# A Two-Helix Minibinder on a Metallo-beta-lactamase Domain Protein

The target was a metallo-beta-lactamase domain-containing protein from Bacillota, and the binder was a minibinder of 66 residues. The structures were modelled, and no laboratory measurement of affinity supports the outcomes, which are predictions too.

Target sequence: MAPFFYKDNMNIREINGFTIQQTAKDVWAIDEFGIDIMYLIIGTEKALLLDTGIGIGDIRAVVRELTEKPLIVVNSHHHYDHVGGNGHFDKVLAHKNALPVIREQNRAEYRKEFFLQQEARPEYSYKASLRAYMEETAEYELEGIEEGEIFDLGGRKLETVFTPGHTKDCICLLDRDDRFLFSGDTIVSTPTLMLDVFSDTMGVYLESLKKLQSLKEHYELIFPGHYIRPIGGRYIEDMIQCIQRLLEDPMSGEKDACGMTRSQVYFFQYGLASVLYTLDRAKR

Starting design: MRERRRRELLLILIYNFVRFAKRLLDMMENTPDPEKRKRELRRFRNLIRYFRYTVEEIIEEFREER

Co-folded model of the target and the binder:
Amino acid sequence: MAPFFYKDNMNIREINGFTIQQTAKDVWAIDEFGIDIMYLIIGTEKALLLDTGIGIGDIRAVVRELTEKPLIVVNSHHHYDHVGGNGHFDKVLAHKNALPVIREQNRAEYRKEFFLQQEARPEYSYKASLRAYMEETAEYELEGIEEGEIFDLGGRKLETVFTPGHTKDCICLLDRDDRFLFSGDTIVSTPTLMLDVFSDTMGVYLESLKKLQSLKEHYELIFPGHYIRPIGGRYIEDMIQCIQRLLEDPMSGEKDACGMTRSQVYFFQYGLASVLYTLDRAKR
Amino acid sequence: MRERRRRELLLILIYNFVRFAKRLLDMMENTPDPEKRKRELRRFRNLIRYFRYTVEEIIEEFREER
Repeated sequence: MAPFFYKDNMNIREINGFTIQQTAKDVWAIDEFGIDIMYLIIGTEKALLLDTGIGIGDIRAVVRELTEKPLIVVNSHHHYDHVGGNGHFDKVLAHKNALPVIREQNRAEYRKEFFLQQEARPEYSYKASLRAYMEETAEYELEGIEEGEIFDLGGRKLETVFTPGHTKDCICLLDRDDRFLFSGDTIVSTPTLMLDVFSDTMGVYLESLKKLQSLKEHYELIFPGHYIRPIGGRYIEDMIQCIQRLLEDPMSGEKDACGMTRSQVYFFQYGLASVLYTLDRAKR
Repeated sequence: MRERRRRELLLILIYNFVRFAKRLLDMMENTPDPEKRKRELRRFRNLIRYFRYTVEEIIEEFREER
């Protein structure tokens, strides 16, 4: 374990390249090398881990430093930076639409490729375990869940909200008791990717955003899978406006680039919200 | 919003802002491609904008509780 000068101050710890921050009582943000954020939510009987990272660190060891309770593991969507650590666990849950994609795409070669793309940032390369990104994903049970699935952890419950858009399988977890929304990549503080290679249409995403807005009395803070956390409900309002303008005029964005697609990518921003998108996604 | 929760939110935001700002500056310094550096600069501007709005929202809530 790396030494900590400030671990008691701000409830922040660093373990094997993960930054671990307590964001509320019994809620921990687990930041994997500044790339993606997992959340560990601890009830009186069970804990829940939302997302498993890219898989270059030992997420199970980090979780067990924080709790010995029985663990439910849930993926917010199929992207490999959220499911890469699944092999550390015996059973993982994801929206039923994610299952075939996770089975096909959660491979060690993607972890290796991602790590090599980050190689120009030396601070990341020394934190990653070379063994972890070289190994294939271990066998585990993958089971589907749907909208409305409730995870009762004892003293707190997490409700599954189906929010397709960024991918066709995205979910959020709603904690009505503490009034938190764990949003994965449905709501993030960086440009939302709406790309031909994995996204649903902006029309579908808009309906998901309206669903989340209709639930606004049941959450106060949003905990995203990337970058700045927490974020507030204003982001959802701005994203609704952003998407509506793009549905009216898909050419509103400026040309940009993204290594995940060969199609021309555009960038559009409205208030706090922004999107990196391909034109074929700017439809109902 | 209660004073204790508001203070905790500010500390979380400050820590994350500094961390991601440092990350983005390091990425820009180490990126030879001018177009990639331009995109990273835009991400940095968005980070500042989001931080400002969130701080302003917290301050406004504090003022309204008087």

The starting design laid two helices across a surface of mixed character. From helix 1, the binder's L9 met the target's L221 and P230, its Y15 lay against M10 and I12, and its R19 formed a salt bridge with D31. From helix 2, the binder's L47 and Y50 covered the target's I228, with Y50 reaching on to I231, Y235 and L272, while R42 paired with D256. In the loop before helix 1, the binder's R5 formed a salt bridge with the target's E220.

## 1. N16M, L47V and R49A

In the starting design, helix 1 residue N16 hydrogen-bonded to the backbone of the target's R229. On helix 2, L47 packed against I228, and R49 hydrogen-bonded to Q269 while lying against L272. Where N16M, L47V and R49A were made together, this binder's predicted affinity slipped, so the starting design remained the best so far. None of the three new side chains could be placed with confidence. The set gave up polar groups at two positions and bulk at a third, which may have hurt, but the mutations cannot be judged separately.

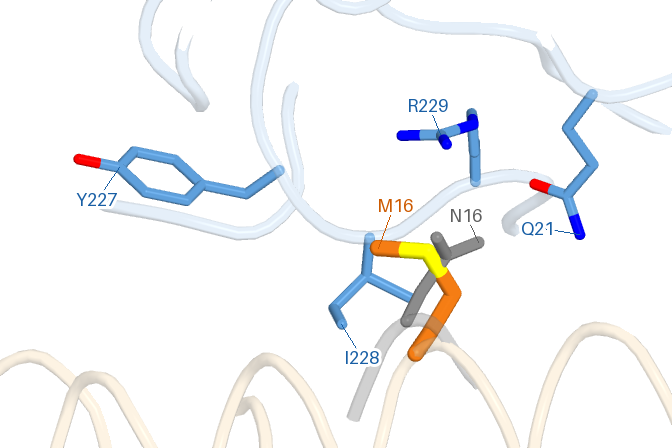
N16M beside the target's Q21, Y227, I228 and R229, with the old side chain in gray, the new one in orange and the target's residues in blue. These views use one predicted model apiece and draw its polar contacts as dashes; the text counts only contacts that most of the models share.

## 2. L9Y

L9, on helix 1, packed against the target's L221 and P230. As a result of L9Y, predicted affinity toward the target was neither gained nor lost, and the mutation was not carried forward. Y9 kept L221 but no longer packed on P230, while the binder's R5 gained a hydrogen bond to the backbone of D178. Tyrosine is both aromatic and polar, so it could plausibly replace leucine at this nonpolar contact without a clear net effect.

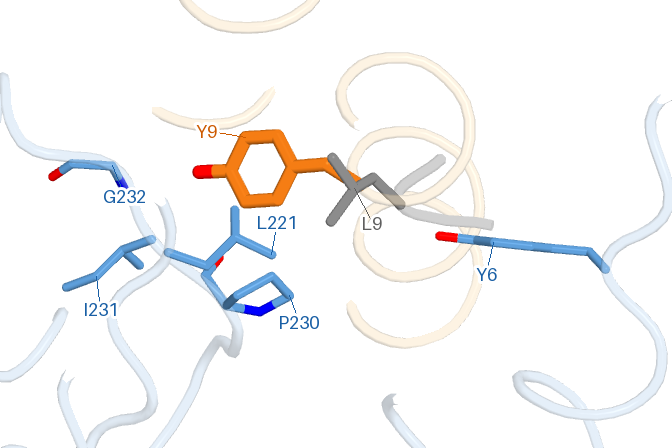
L9Y with the target's Y6, L221, P230, I231 and G232.

## 3. R49K

This mutation returned to helix 2, where R49 hydrogen-bonded to the target's Q269 and packed on L272. Predicted affinity for the R49K variant stayed about the same, and the best design so far was unchanged. K49 made only slight contact with Q269, G271 and L272. Since the positive charge was kept while the contacts thinned, the arginine's particular interactions probably contributed little here.

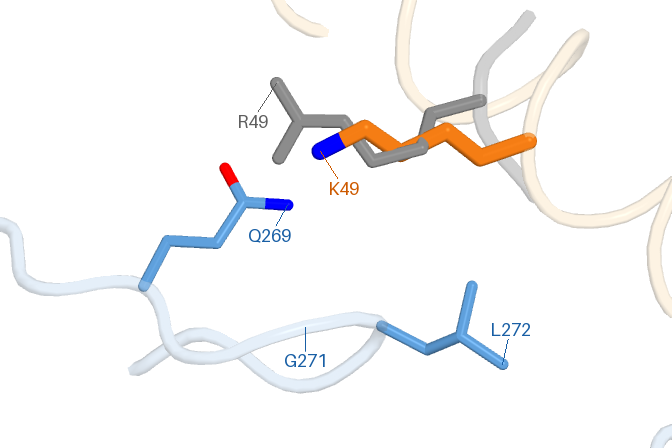
R49K with the target's Q269, G271 and L272.

## 4. F20Y

F20, on helix 1, packed against the target's Y227. The F20Y variant was predicted to bind about as strongly as the best design so far, which stayed in place. Y20 still packed on Y227, and the binder's L13 and F17 now touched I228. Both side chains are aromatic, which probably explains why the exchange was tolerated; the added hydroxyl brought no clear benefit.

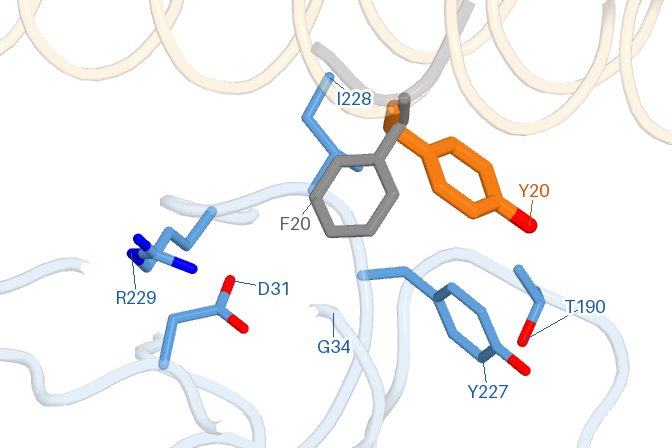
F20Y with the target's D31, G34, T190, Y227, I228 and R229.

## 5. R43N and Y50H

Both mutations were on helix 2. R43 only grazed the target's Y227, whereas Y50 packed on I228, I231, Y235 and L272. Where R43N and Y50H were made, this binder's predicted affinity climbed, and both were carried forward. N43 had no steady contact. H50 kept Y235 and L272, packed on S189, and hydrogen-bonded to Y235 and to the backbone of S189. A smaller, more polar ring may suit this mixed pocket better, although the pair was never separated.

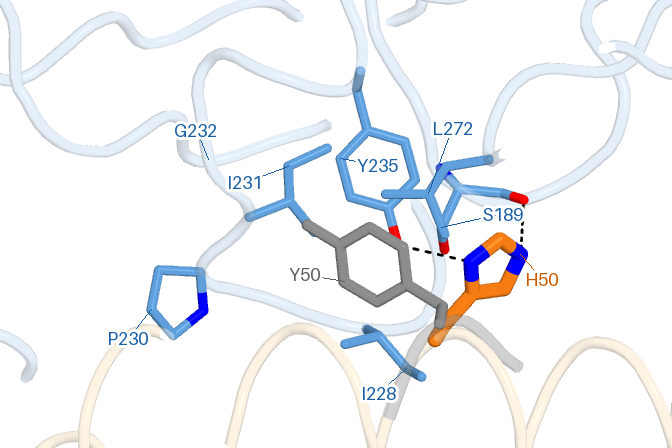
Y50H with the target's S189, I228, P230, I231, G232, Y235 and L272.

## 6. R5E and L9N

In the new best design, the binder's R5, in the loop before helix 1, packed on the target's F180. L9 packed on T23, F223 and P230. As a result of R5E and L9N, predicted affinity toward the target was lost, and neither mutation was kept. E5 had no steady contact and N9 retained only P230; the binder's N16 also lost a hydrogen bond to Q21. One likely factor is that asparagine offers less nonpolar surface than leucine, but the charge reversal at position 5 may have mattered as well.

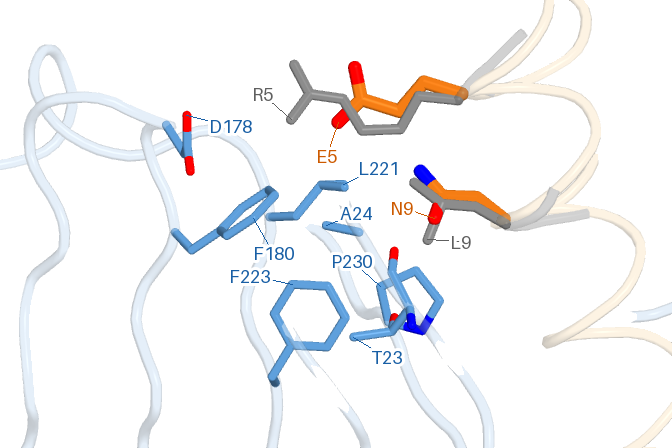
R5E and L9N with the target's T23, A24, D178, F180, L221, F223 and P230.

## 7. L9K, I14K and R49K

This variant placed three lysines on the binder. L9 packed on the target's T23, F223 and P230, and I14, also on helix 1, packed on F5. R49, on helix 2, only skimmed Q269, G271 and L272. Predicted affinity for the L9K, I14K and R49K variant went down sharply, and the best design so far stood. None of the lysines had a reliable modelled position. Putting charge in place of two nonpolar side chains is a plausible cause, especially as R49K alone had been neutral in the starting design.

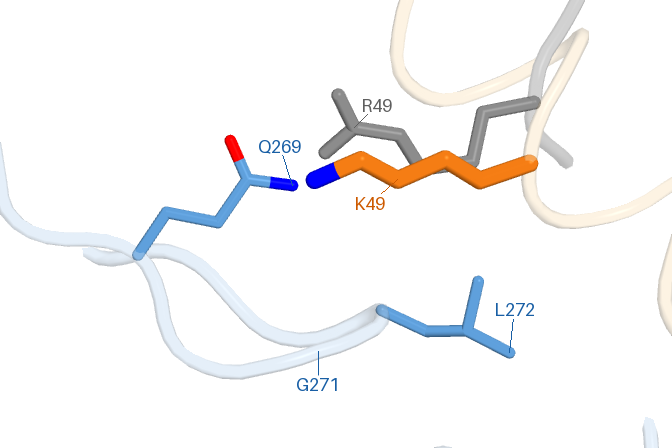
R49K with the target's Q269, G271 and L272.

## 8. R5K, E8L and R19H

R5 packed on the target's F180, and E8, on helix 1, made only marginal contact with N11. R19, farther along that helix, formed a salt bridge with D31 but lay near the like-charged R229. The R5K, E8L and R19H variant was predicted to bind more weakly than the best design so far, and none of its mutations was retained. K5 and H19 made only light contacts, and L8 just reached N9. Losing the salt bridge to D31 may have contributed, since histidine is often uncharged, but the three effects remain entangled.

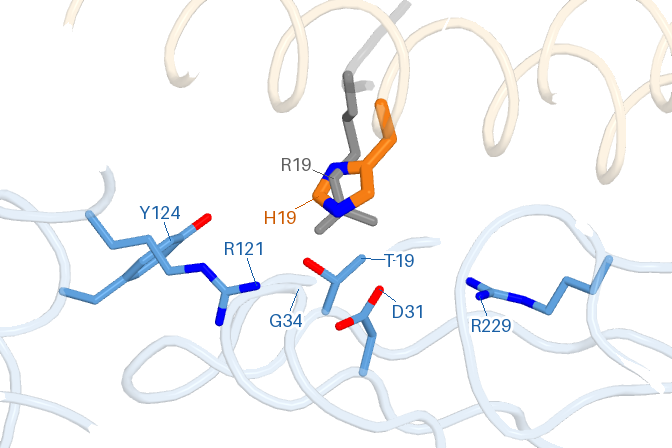
R19H with the target's T19, D31, G34, R121, Y124 and R229.

## 9. M1E and L24F

M1, at the start of the binder, brushed the target's E220, while L24, on helix 1, had no steady contact. Where M1E and L24F were made, this binder's predicted affinity was preserved, more or less, and the best design so far was not replaced. Neither new side chain made steady contact. Some neighbors shifted, with the binder's F51 gaining I228 and H50 losing L272. The small direct role of both positions is consistent with the flat result.

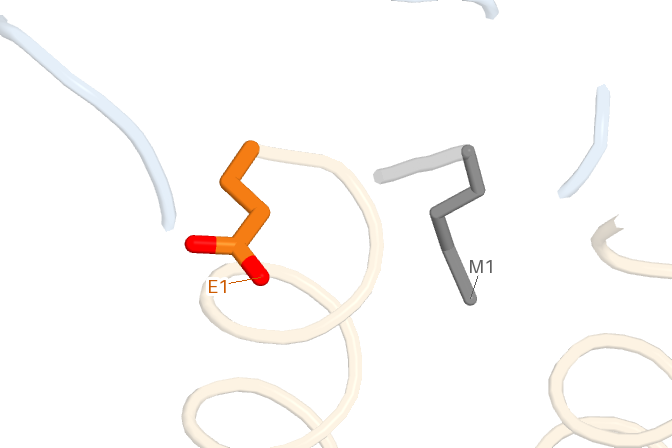
M1E, with the old binder laid onto the new pose and no target residue close enough to be drawn.

## 10. R4D, R7E and Y53D

R4, in the loop, and R7, on helix 1, had no steady contact with the target. Y53, on helix 2, packed on R234 and L272. As a result of R4D, R7E and Y53D, predicted affinity toward the target was gained, and all three mutations were carried forward. D53 still packed on both residues and added a salt bridge with R234. That pairing of opposite charges is the clearest likely reason, though D4 and E7 also changed the binder's charge and cannot be ruled out.

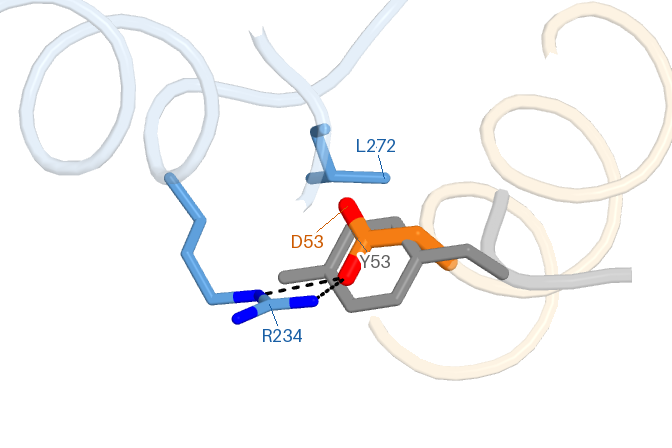
Y53D with the target's R234 and L272.

## 11. L9Y, I12V and N16S

All three mutations fell on helix 1. L9 packed on the target's L221, and I12 on Q21 and T23. N16 packed on R229 and hydrogen-bonded to Q21 and to both the side chain and backbone of R229. Predicted affinity for the L9Y, I12V and N16S variant went up, and all three mutations joined the best design so far. Y9 now packed on A24, F180 and L221; V12 kept T23; S16 kept R229, including the backbone hydrogen bond. The broader aromatic contact at position 9 may have helped, but L9Y alone had been neutral in the starting design, so the gain belongs to the set.

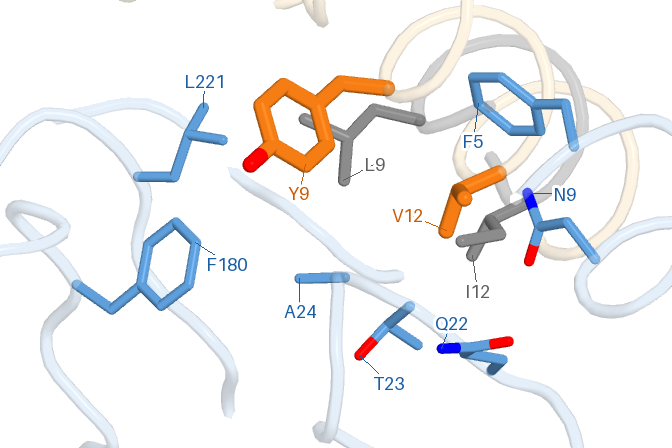
L9Y and I12V with the target's F5, N9, Q22, T23, A24, F180 and L221.

## 12. R23M

R23, on helix 1, hydrogen-bonded to the backbone of the target's F33. The R23M variant was predicted to bind more strongly than the best design so far and took its place. M23 packed on R121 and Y227 instead. As the only mutation made, it can be credited with the predicted gain, probably because a nonpolar side chain suits the face of Y227 better than a charged one.

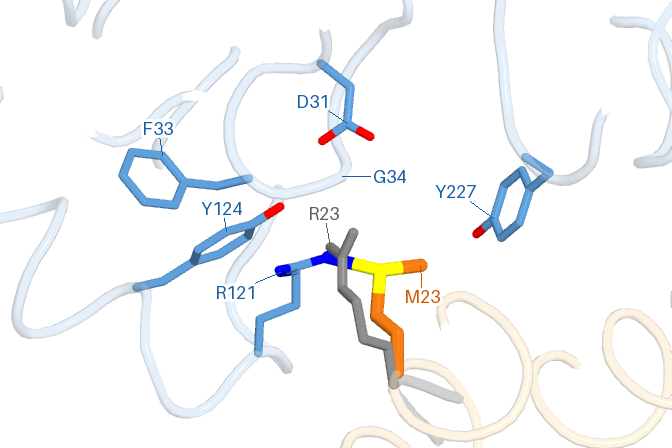
R23M with the target's D31, F33, G34, R121, Y124 and Y227.

## 13. L47A

L47, on helix 2, packed on the target's I228. Where L47A was made, this binder's predicted affinity slipped, and leucine was retained. A47 hardly reached I228. The binder's V12 gained packing on Q21 and R229, but that did not make up the loss. Alanine is probably too small to cover the nonpolar I228.

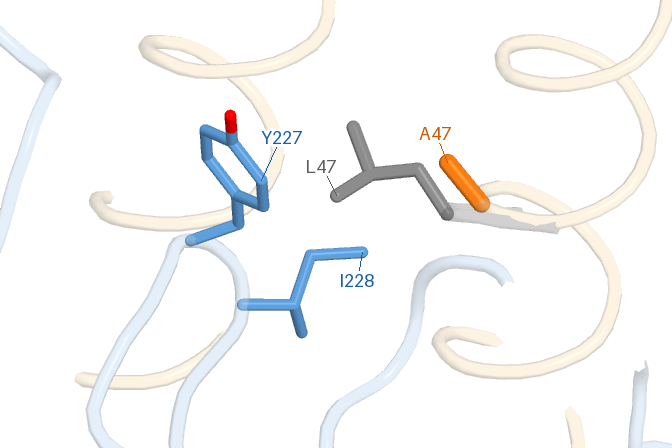
L47A with the target's Y227 and I228.

## 14. E35Q, L47A and R49K

E35, on helix 2, had no steady contact with the target. L47 packed on I228, and R49 lay lightly against Q269, G271 and L272. As a result of E35Q, L47A and R49K, predicted affinity toward the target was lost, and the best design so far was kept. Q35 remained without steady contact, K49 touched the same three residues as lightly as before, and A47 again only grazed I228. The lost leucine bulk is the likeliest cause, since L47A alone had also weakened predicted binding.

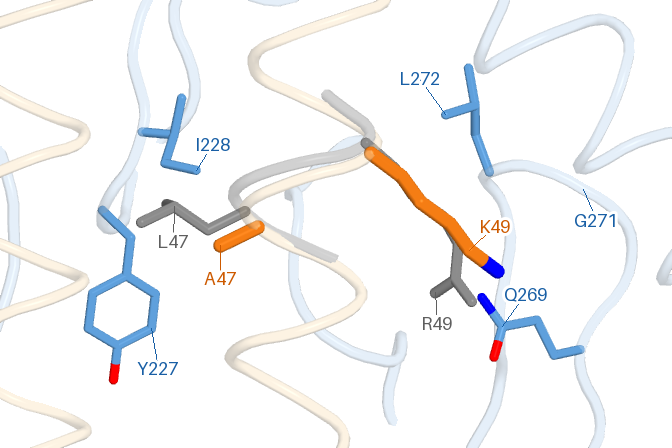
L47A and R49K with the target's Y227, I228, Q269, G271 and L272.

## 15. V55R and E64R

Both V55 and E64 were on helix 2, and neither had steady contact with the target. Predicted affinity for the V55R and E64R variant stayed about the same, so neither mutation was adopted. Both arginines also lacked steady contact. Small rearrangements elsewhere, including loss of the binder's E8 and V12 packing on M10, brought no clear net change. Positions so detached from the target probably offer little direct leverage.

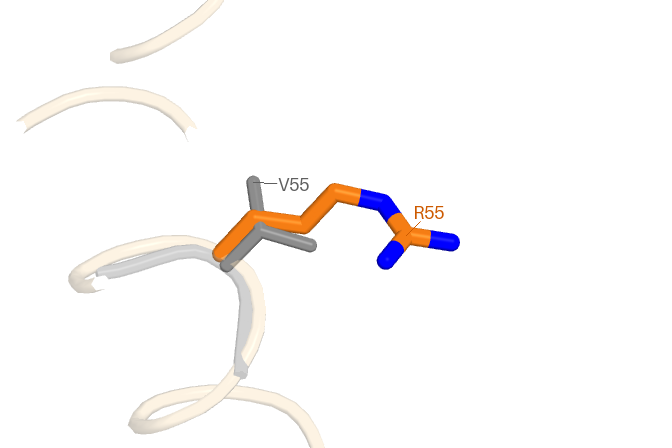
V55R, with no target residue close enough to be drawn.

## The best design

The overall best was the variant reached with R23M, which also carried R43N, Y50H, R4D, R7E, Y53D, L9Y, I12V and N16S. It was predicted to bind far more strongly than the starting design.

Final design: MREDRREEYLLVLIYSFVRFAKMLLDMMENTPDPEKRKRELRNFRNLIRHFRDTVEEIIEEFREER

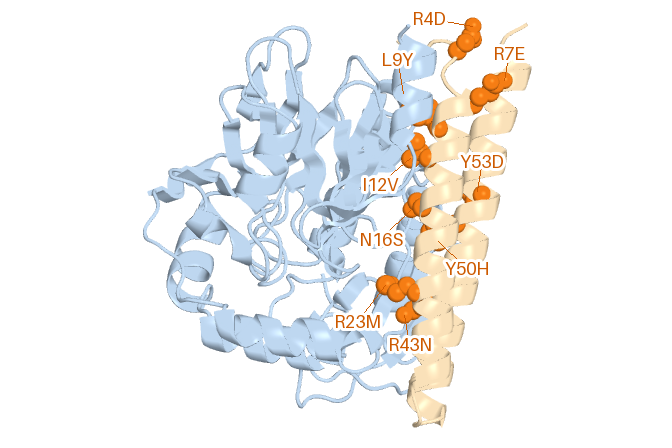
The whole final complex, with the target in pale blue, the binder in pale orange and the side chains that differ from the start shown as orange spheres.

## What this target wants from a binder

The predictions favor nonpolar cover where the target is nonpolar. Position 47 is the clearest case: leucine covers the target's I228, and alanine is too small. Position 23 favors methionine against R121 and Y227. Position 20 needs an aromatic ring near Y227, and either phenylalanine or tyrosine serves. At position 9, leucine and tyrosine are both workable; asparagine and lysine appeared only in weaker combinations, so caution there is reasonable but not proven.

Polar and charged groups are favored where they have a partner. Aspartate at 53 can pair with the target's R234, and histidine at 50 can hydrogen-bond around S189 while packing on I231 and Y235, though each arrived with other mutations. Serine at 16 keeps contact with R229. Arginine at 19 pairs with D31, and losing it is a risk, if not an isolated one.

What the predictions advise against is trimming the leucine at 47 or, more tentatively, setting lysines into nonpolar contacts. Position 49 tolerates arginine or lysine, and changes at 55 and 64, far from the target, are unlikely to repay much effort.